Substitutions in a minibinder against a PemK-like protein

The target is a PemK-like protein from Microbacterium. The sequence used here, which may be one domain of the protein, is: MAFSTLLRGLVRALTGRPARAEEVDIRTTRGIRVAYSPSPGGAADGGEIVWTWVPFQENPRQGKDRPVLVIGRAGRAHAWAMKLTSKSHVGDREYVSLGSGAWDASRRESWLDLDQLYRVPDAAVRREAAALDARTFRRVAAELQRRYGWRI

The binder is a helical miniprotein of 90 residues, and it starts as: DTEEKIDKILEEISDDEEIEDVELYKKKMIKKMKKLVKKLAKLFPKAAKKLYKIYKKYMKKAKKNANDIDGIEDLAAEFAADIAEEIEKQ

Structure prediction before any mutation:
């Protein structure tokens, strides 16, 4: 049994509900360290693109599965993450291009939403996507440091 | 077969009862953690000592540090991570 599958089942059994990502206030959240550390086992780490259910801003009881970029750990059992979209955002300061990669079956260009931050339980993560290369992640990290002052 | 036995254990400790009272939710979660560890220790006898140590760690943390639903669920997530890591070694 895969680690993420076991973890998801354990949390559901203990709490009576599936674990879900939570949007946090990006301007007031502290203690974020952006780090590149993709790993084949265990919990997802910085640089990995994974899938998770993301609540809608306007109605957080609803949402959909979306690809997200893990930017670092948020304690023992959580990750900090930002969502991807395949909708073009050329010229939009709130987005940065990630290029294309294995995380999109159609190989469409993906854009990272820099304005929304999520705290994602590891039990809510499905690891079926690829990781960013280190160079692309460094560009993202530099932009996040510029915008928010987070540590690298 | 081992995966089926784990799934059966998870089903045996699951319920869909919603609890809004923080102290009742905490007590129920601690009881579920103990039941889970007891059943997993039978399935993985070589891990039993570590599994009970994990239970004791999180039972203490929950009693000391978990004062709202979100805090209790964060501790459940941490407990689950420690259990999953130990089971992966088996």
């Amino acid at each position: 049994m895969a680690f993420s599958t076991l973890l998801r089942g354990l949390v559901r059994a203990l709490t009576g509900r599936p674990a879900r990502a939570e949007e946090v206030d990006i301007r007031t959240t502290r203690g974020i360290r952006v780090a590149y550390s993709p790993s084949p086992g265990g919990a997802a780490d910085g640089g990995e693109i994974v899938w998770t259910w993301v609540p809608f801003q306007e109605n957080p009881r609803q949402g959909k599965d979306r690809p997200v970029l893990v930017i670092g750990r948020a304690g023992r059992a959580h990750a900090w993450a930002m969502k991807l979209t395949s909708k073009s955002h050329v010229g939009d300061r709130e987005y940065v291009s990630l290029g294309s990669g294995a995380w999109d079956a159609s190989r469409r260009e993906s854009w990272l939403d820099l304005d929304q931050l999520y705290r994602v339980p590891d039990a809510a993560v499905r690891r079926e996507a690829a990781a960013l290369d280190a160079r692309t992640f460094r560009r993202v990290a530099a932009e996040l440091q510029r915008r928010y002052g987070w540590r690298i | 077969d081992t995966e089926e036995k784990i799934d059966k254990i998870l089903e045996e400790i699951s319920d869909d009862e919603e609890i809004e009272d923080v102290e009742l939710y905490k007590k129920k979660m601690i009881k579920k953690m103990k039941k889970l560890v007891k059943k997993l220790a039978k399935l993985f006898p070589k891990a039993a000592k570590k599994l009970y140590k994990i239970y004791k760690k999180y039972m203490k943390k929950a009693k000391k540090n978990a004062n709202d639903i979100d805090g209790i669920e964060d501790l459940a997530a941490e407990f689950a991570a420690d259990i999953a890591e130990e089971i992966e070694k088996q």

The site includes a helical stretch near the target's N-terminus, bearing F3, L6, L10, A13 and L14, together with R17 and R76 in loops and R119 in a strand. The binder meets it with helices 1, 2 and 4. All structures and binding changes described here are computed by a model, and none is measured. Each candidate carries one or more substitutions in the binder and is compared with the working design, the best found up to that point.

1. The first candidate is E78→L, in helix 4, where the glutamate rests against target R76. According to the model, it probably lowers affinity. Leucine still touches R76, but the salt bridges from binder D74 to target R119 and from binder E85 to target R76 disappear. Removing a negative charge may unsettle this acidic face of the helix.

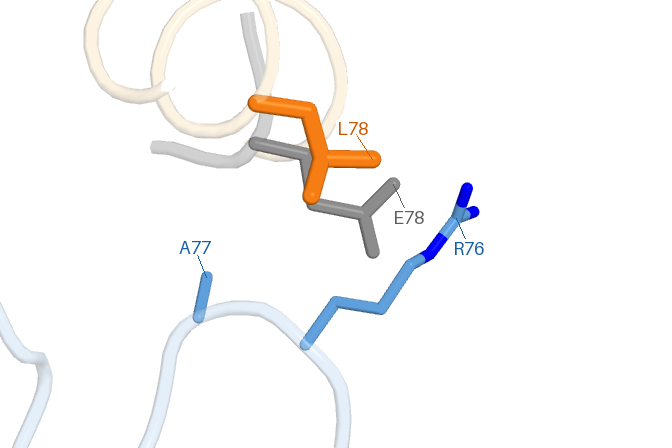
Binder E78→L near target R76 and A77, with the old side chain gray, the new one orange and target residues blue. Dashes in these pictures mark polar contacts in a single prediction; the text follows the consensus of the predictions, so the two can differ.

2. In I13→M/A80→Y, the original isoleucine of helix 1 contacts target A13, and the alanine of helix 4 contacts target L10. Relative to the working design, predicted binding deteriorates sharply. The model cannot place this binder with confidence. A tyrosine ring may be too large for the alanine's space, although the pair does not separate the two effects.

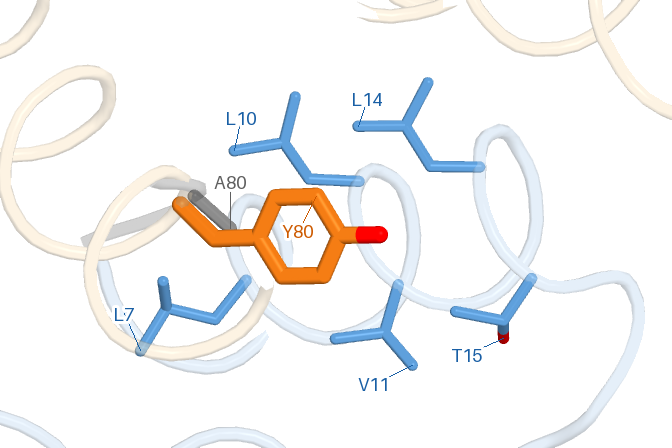
Binder A80→Y with target L7, L10, V11, L14 and T15.

3. K32→V/D82→W replaces a helix 2 lysine that touches target L14 and hydrogen-bonds to the backbone of target A13, and a helix 4 aspartate that forms a salt bridge with target R76. The calculations indicate that the pair disfavors complex formation. Valine still reaches L14 and tryptophan lies against R76, but both polar interactions are gone. New contacts from binder Y25 and M33 to target T15 and L14 apparently do not compensate.

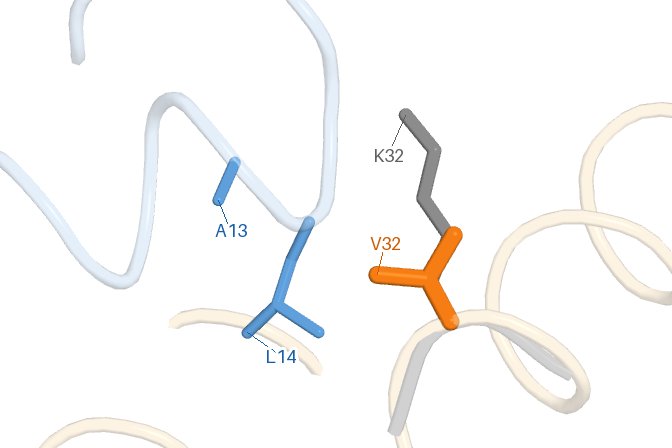
Binder K32→V beside target A13 and L14.

4. E73→Y/A81→Y alters two helix 4 residues: the glutamate pairs with target R17, while the alanine only grazes target F3, L7 and R76. Applied to this binder, the pair yields a looser predicted complex. Y73 spreads over target V11, T15, R17 and A19 and hydrogen-bonds to the A19 backbone, and Y81 reaches target F3, L7 and A43. These added contacts do not explain the decline, and either tyrosine could be responsible.

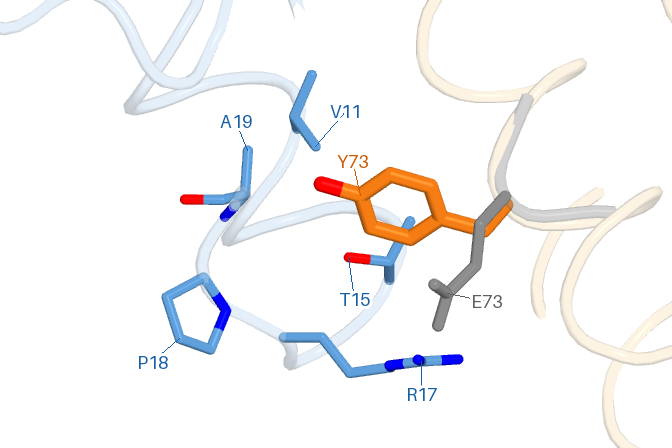
Binder E73→Y with target V11, T15, R17, P18 and A19.

5. D82→N changes only the aspartate paired with target R76. The model suggests that it lowers affinity. Asparagine has nearly the same shape and still hydrogen-bonds to R76, but it is neutral. The charge itself therefore seems to matter, which also fits the result of candidate 3.

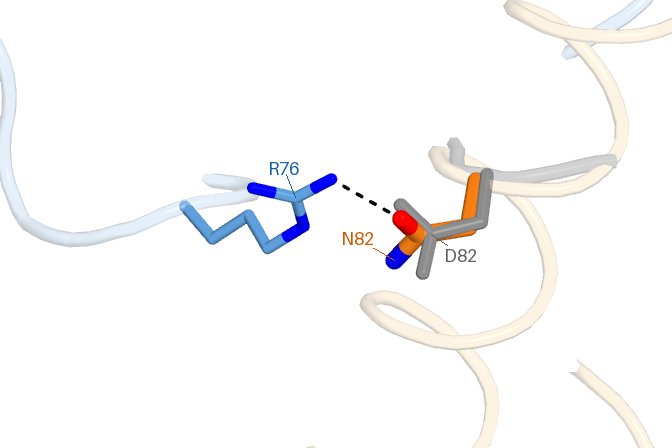
Binder D82→N beside target R76.

6. D74→S replaces the helix 4 aspartate that forms a salt bridge with target R119. Compared with the working design, computed binding weakens. The short, uncharged serine scarcely reaches target H78 or R119, and binder E78 slips away from target R76. The lost ion pair is the likeliest cause.

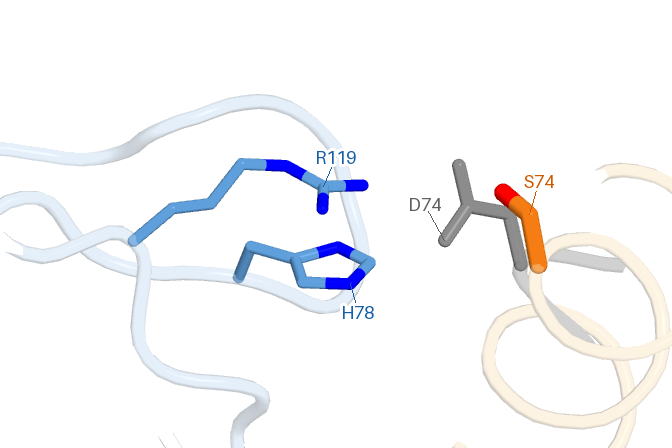
Binder D74→S near target H78 and R119.

7. E78→Q returns to the glutamate lying against target R76. By calculation, the substitution disfavors the complex. Glutamine keeps that contact and roughly the same size. Since both leucine and glutamine fall short, the negative charge is probably useful near the arginine even without a direct salt bridge.

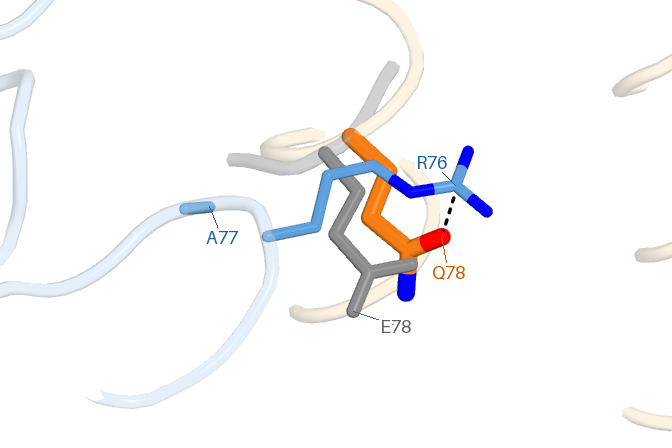
Binder E78→Q near target R76 and A77.

8. S14→H/A80→E changes a loop serine that lightly brushes target A13, along with the alanine against target L10. The pair is predicted to yield a much looser binder. No reliable bound arrangement emerges. A larger, charged side chain would be poorly suited to the nonpolar surface facing binder position 80, though the histidine may contribute too.

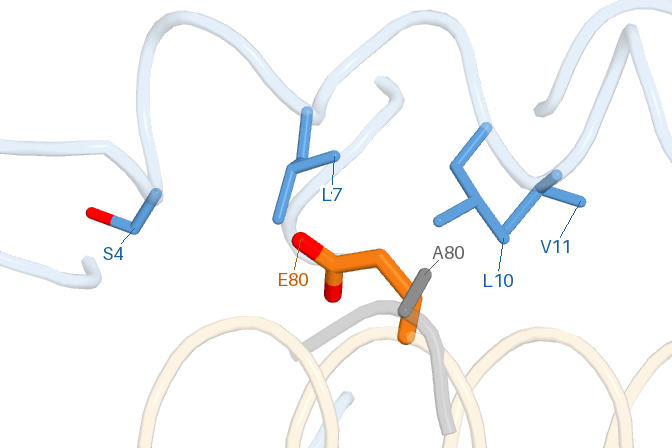
Binder A80→E with target S4, L7, L10 and V11.

9. I87→L exchanges the isoleucine that touches target L6, late in helix 4, for its isomer. According to the model, affinity is probably about the same. Leucine makes the same contact, suggesting that either branching pattern serves here. The starting sequence remains the working design.

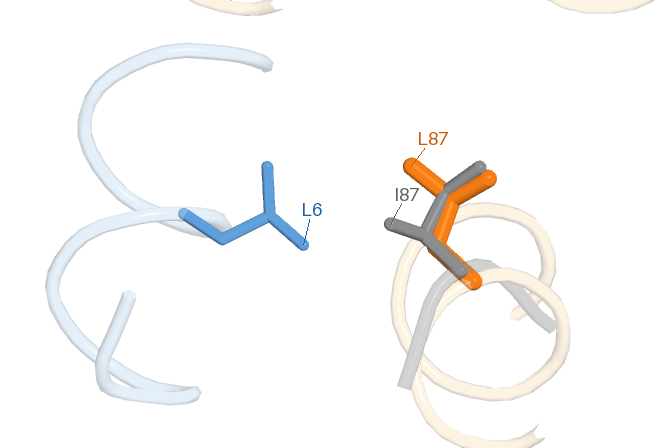
Binder I87→L beside target L6.

10. Y25→F/E88→M replaces a helix 2 tyrosine at the edge of target T15 and a helix 4 glutamate resting on target F3. Relative to the working design, predicted binding improves. F25 now settles against T15, and M88 against target L6. Both substitutions remove polar groups, and methionine plausibly suits the surface around F3 and L6 better than a carboxylate does, but the gain cannot be assigned to either alone. Both are carried forward.

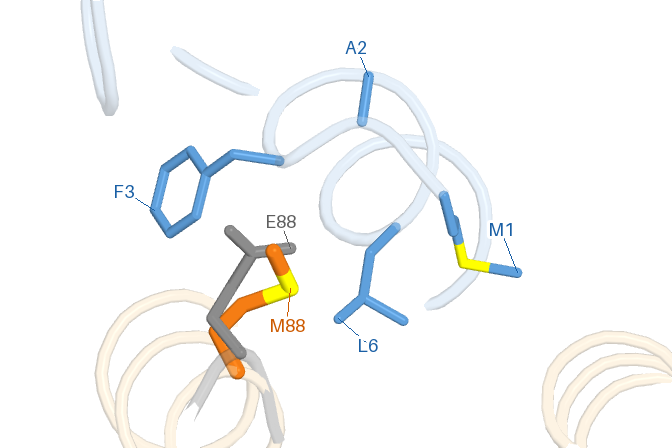
Binder E88→M with target M1, A2, F3 and L6.

11. In E78→L/A84→D, the glutamate now only skims target R76 and A77, while the helix 4 alanine fits against target F3, L6 and L7. The calculations indicate that the pair strongly disfavors complex formation. L78 touches target A77, but D84 hardly engages the hydrophobic residues around it. E78→L was already unfavorable alone, and placing a charge in this nonpolar patch probably adds to the cost.

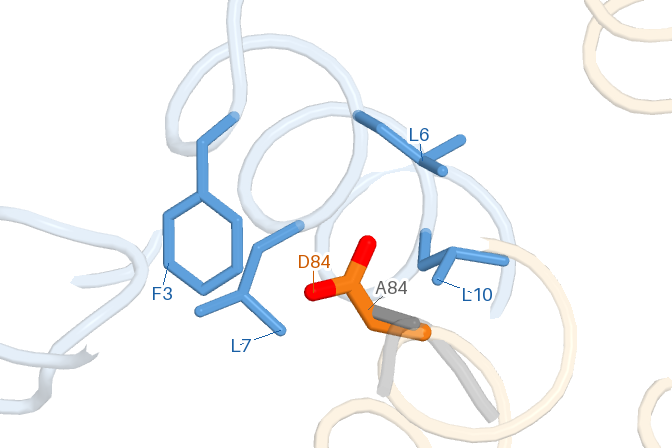
Binder A84→D with target F3, L6, L7 and L10.

12. E73→I replaces the glutamate that forms a salt bridge with target R17. Applied to the working design, it yields a tighter predicted binder. Isoleucine nestles against target T15, R17 and A19, and binder M29 gains contact with T15. Compact nonpolar packing seems to be worth more here than the ion pair, so the loss of that pair is unlikely to be the whole explanation for candidate 4. I73 joins the working design.

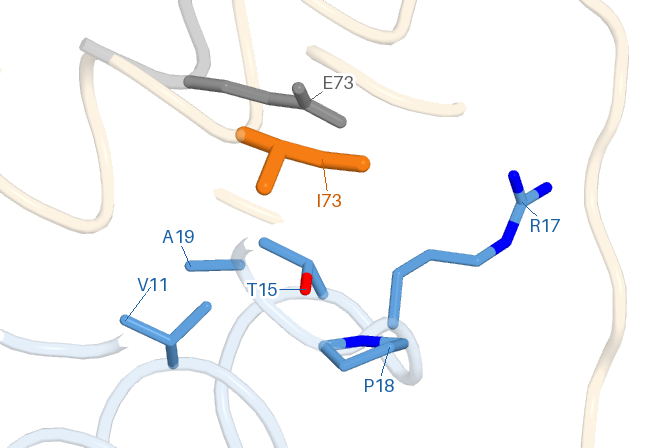
Binder E73→I with target V11, T15, R17, P18 and A19.

13. A80→L changes the alanine facing target L10, this time alone. The model suggests that it greatly lowers affinity. Leucine touches target L10, V11 and L14, but binder F25 loses target T15 and R17, and binder I19 loses a backbone hydrogen bond to R17. Even a hydrophobic side chain appears too bulky here, perhaps wedging the helices out of position.

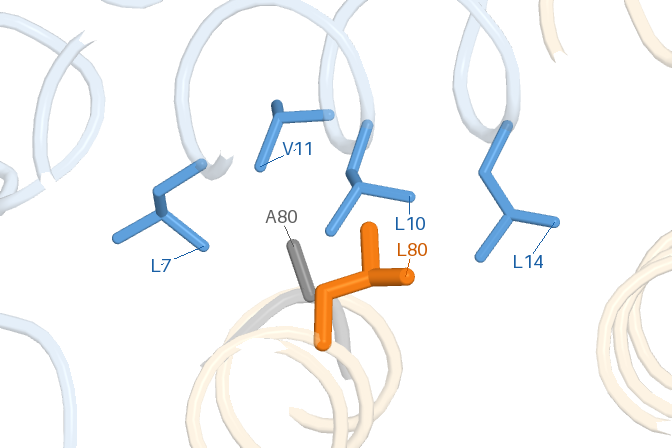
Binder A80→L with target L7, L10, V11 and L14.

14. A80→W puts an indole ring in place of the same alanine against target L10. Compared with the working design, computed binding falls steeply. The model finds no convincing way to seat the binder. Every larger residue tried at position 80, whether aromatic, aliphatic or charged, fits the inference that there is little room.

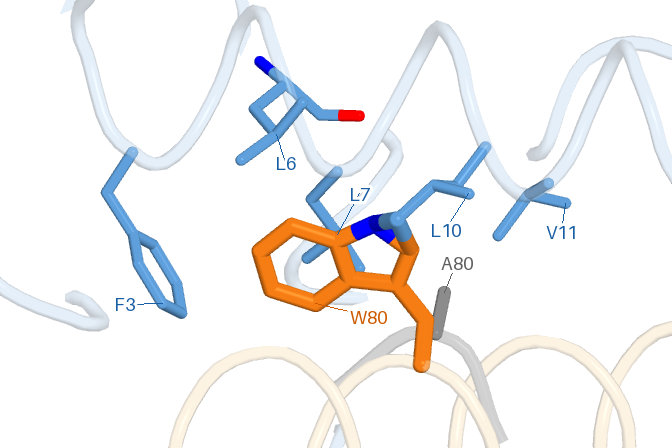
Binder A80→W with target F3, L6, L7, L10 and V11.

15. S14→N/M29→L alters the loop serine near target A13 and the helix 2 methionine that contacts target T15. By calculation, the pair disfavors the complex. N14 now meets A13, and L29 lies against target L14 instead of T15. Binder I73 also loses T15, and binder F25 loses target R17. Looser packing around the end of the target helix may be the cause, though contacts are gained elsewhere and neither substitution is isolated.

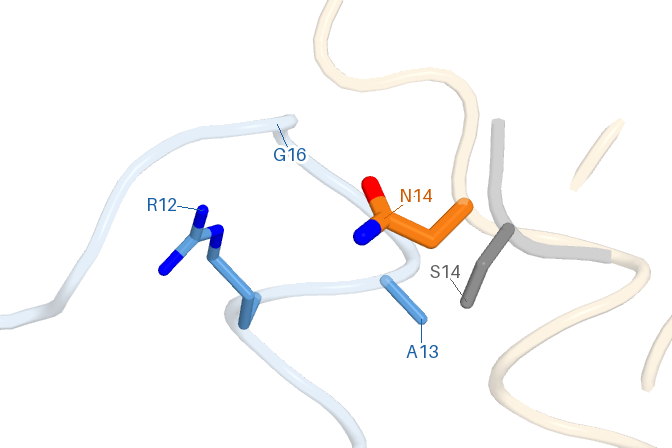
Binder S14→N near target R12, A13 and G16.

16. A77→H replaces a helix 4 alanine that makes only glancing contact with target V11, A77, P121 and A123. The substitution is predicted to yield a tighter binder. The histidine ring packs against target V11, A19, H78 and P121, and binder E78 regains target R76. Filling this underused space apparently outweighs the loss of contacts from binder I19 and F25 to target R17 and from binder M29 to target T15. H77 is carried forward.

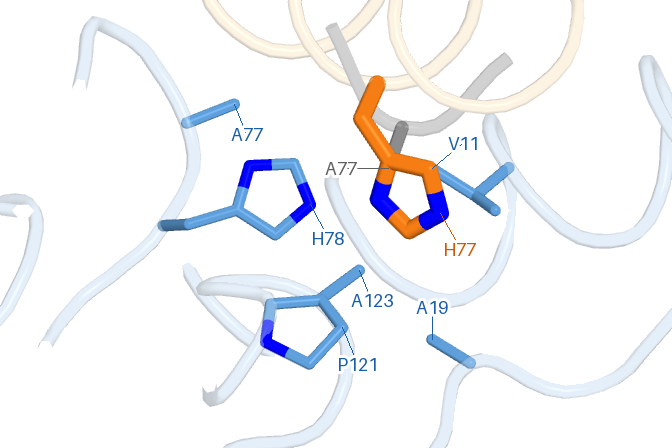
Binder A77→H with target V11, A19, A77, H78, P121 and A123.

17. D74→Q replaces the aspartate paired with target R119. According to the model, it probably lowers affinity by a large margin. Glutamine reaches R119 and hydrogen-bonds to it, but cannot form a salt bridge. Together with the serine of candidate 6, this suggests that the position needs a negative charge.

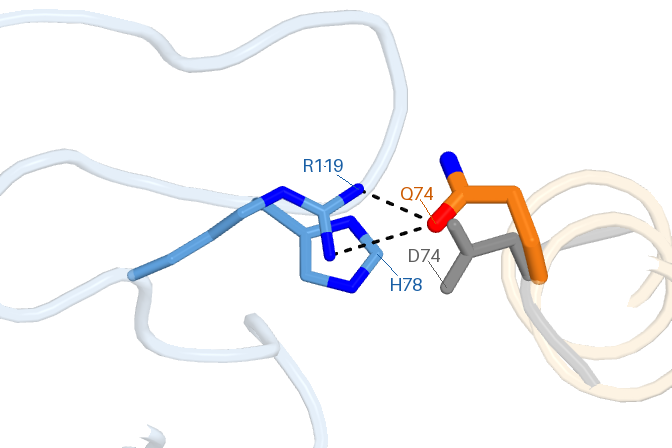
Binder D74→Q near target H78 and R119.

The best design overall is candidate 16, which carries Y25→F/E73→I/A77→H/E88→M. Its interface is modelled with confidence, and it is predicted to bind far better than the starting design. Its sequence is: DTEEKIDKILEEISDDEEIEDVELFKKKMIKKMKKLVKKLAKLFPKAAKKLYKIYKKYMKKAKKNANDIDGIIDLAHEFAADIAEEIMKQ

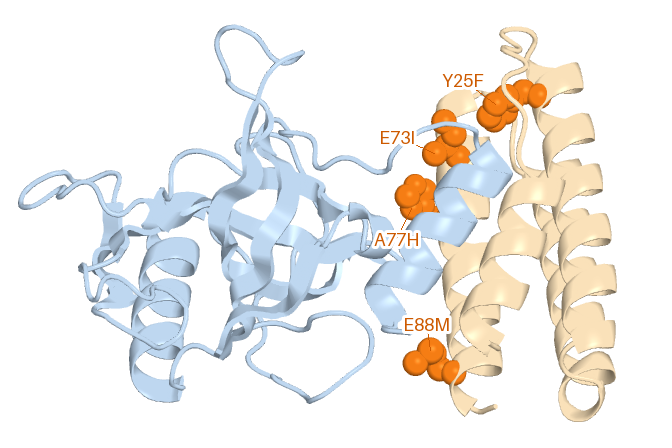
The final complex, with the target pale blue, the binder pale orange and the side chains that differ from the start shown as orange spheres.

For this target, the predictions favor a close nonpolar fit along its N-terminal helix, supplied mainly by binder helix 4. Binder F79, A80, I83, A84, I87 and M88 cover target F3, L6, L7, L10 and L14, supported by L10, I13, K32 and L36 from binder helices 1 and 2. Position 80 is best kept as alanine, position 84 probably needs to stay nonpolar, and position 87 accepts isoleucine or leucine. Methionine at 88 and phenylalanine at 25 are favored as a pair. Where there is room, the model prefers added packing: isoleucine at 73 against target T15 and R17, and histidine at 77 between target V11, A19, H78 and P121.

Toward target R119 and R76, the predictions favor acidic side chains, with binder D74 facing the former and E78, D82 and E85 around the latter. The changes to avoid are removing the charge at 74, 78 or 82, even with an amide, introducing charge into the hydrophobic patch, and adding bulk at position 80, where extra contacts come with much weaker predicted binding.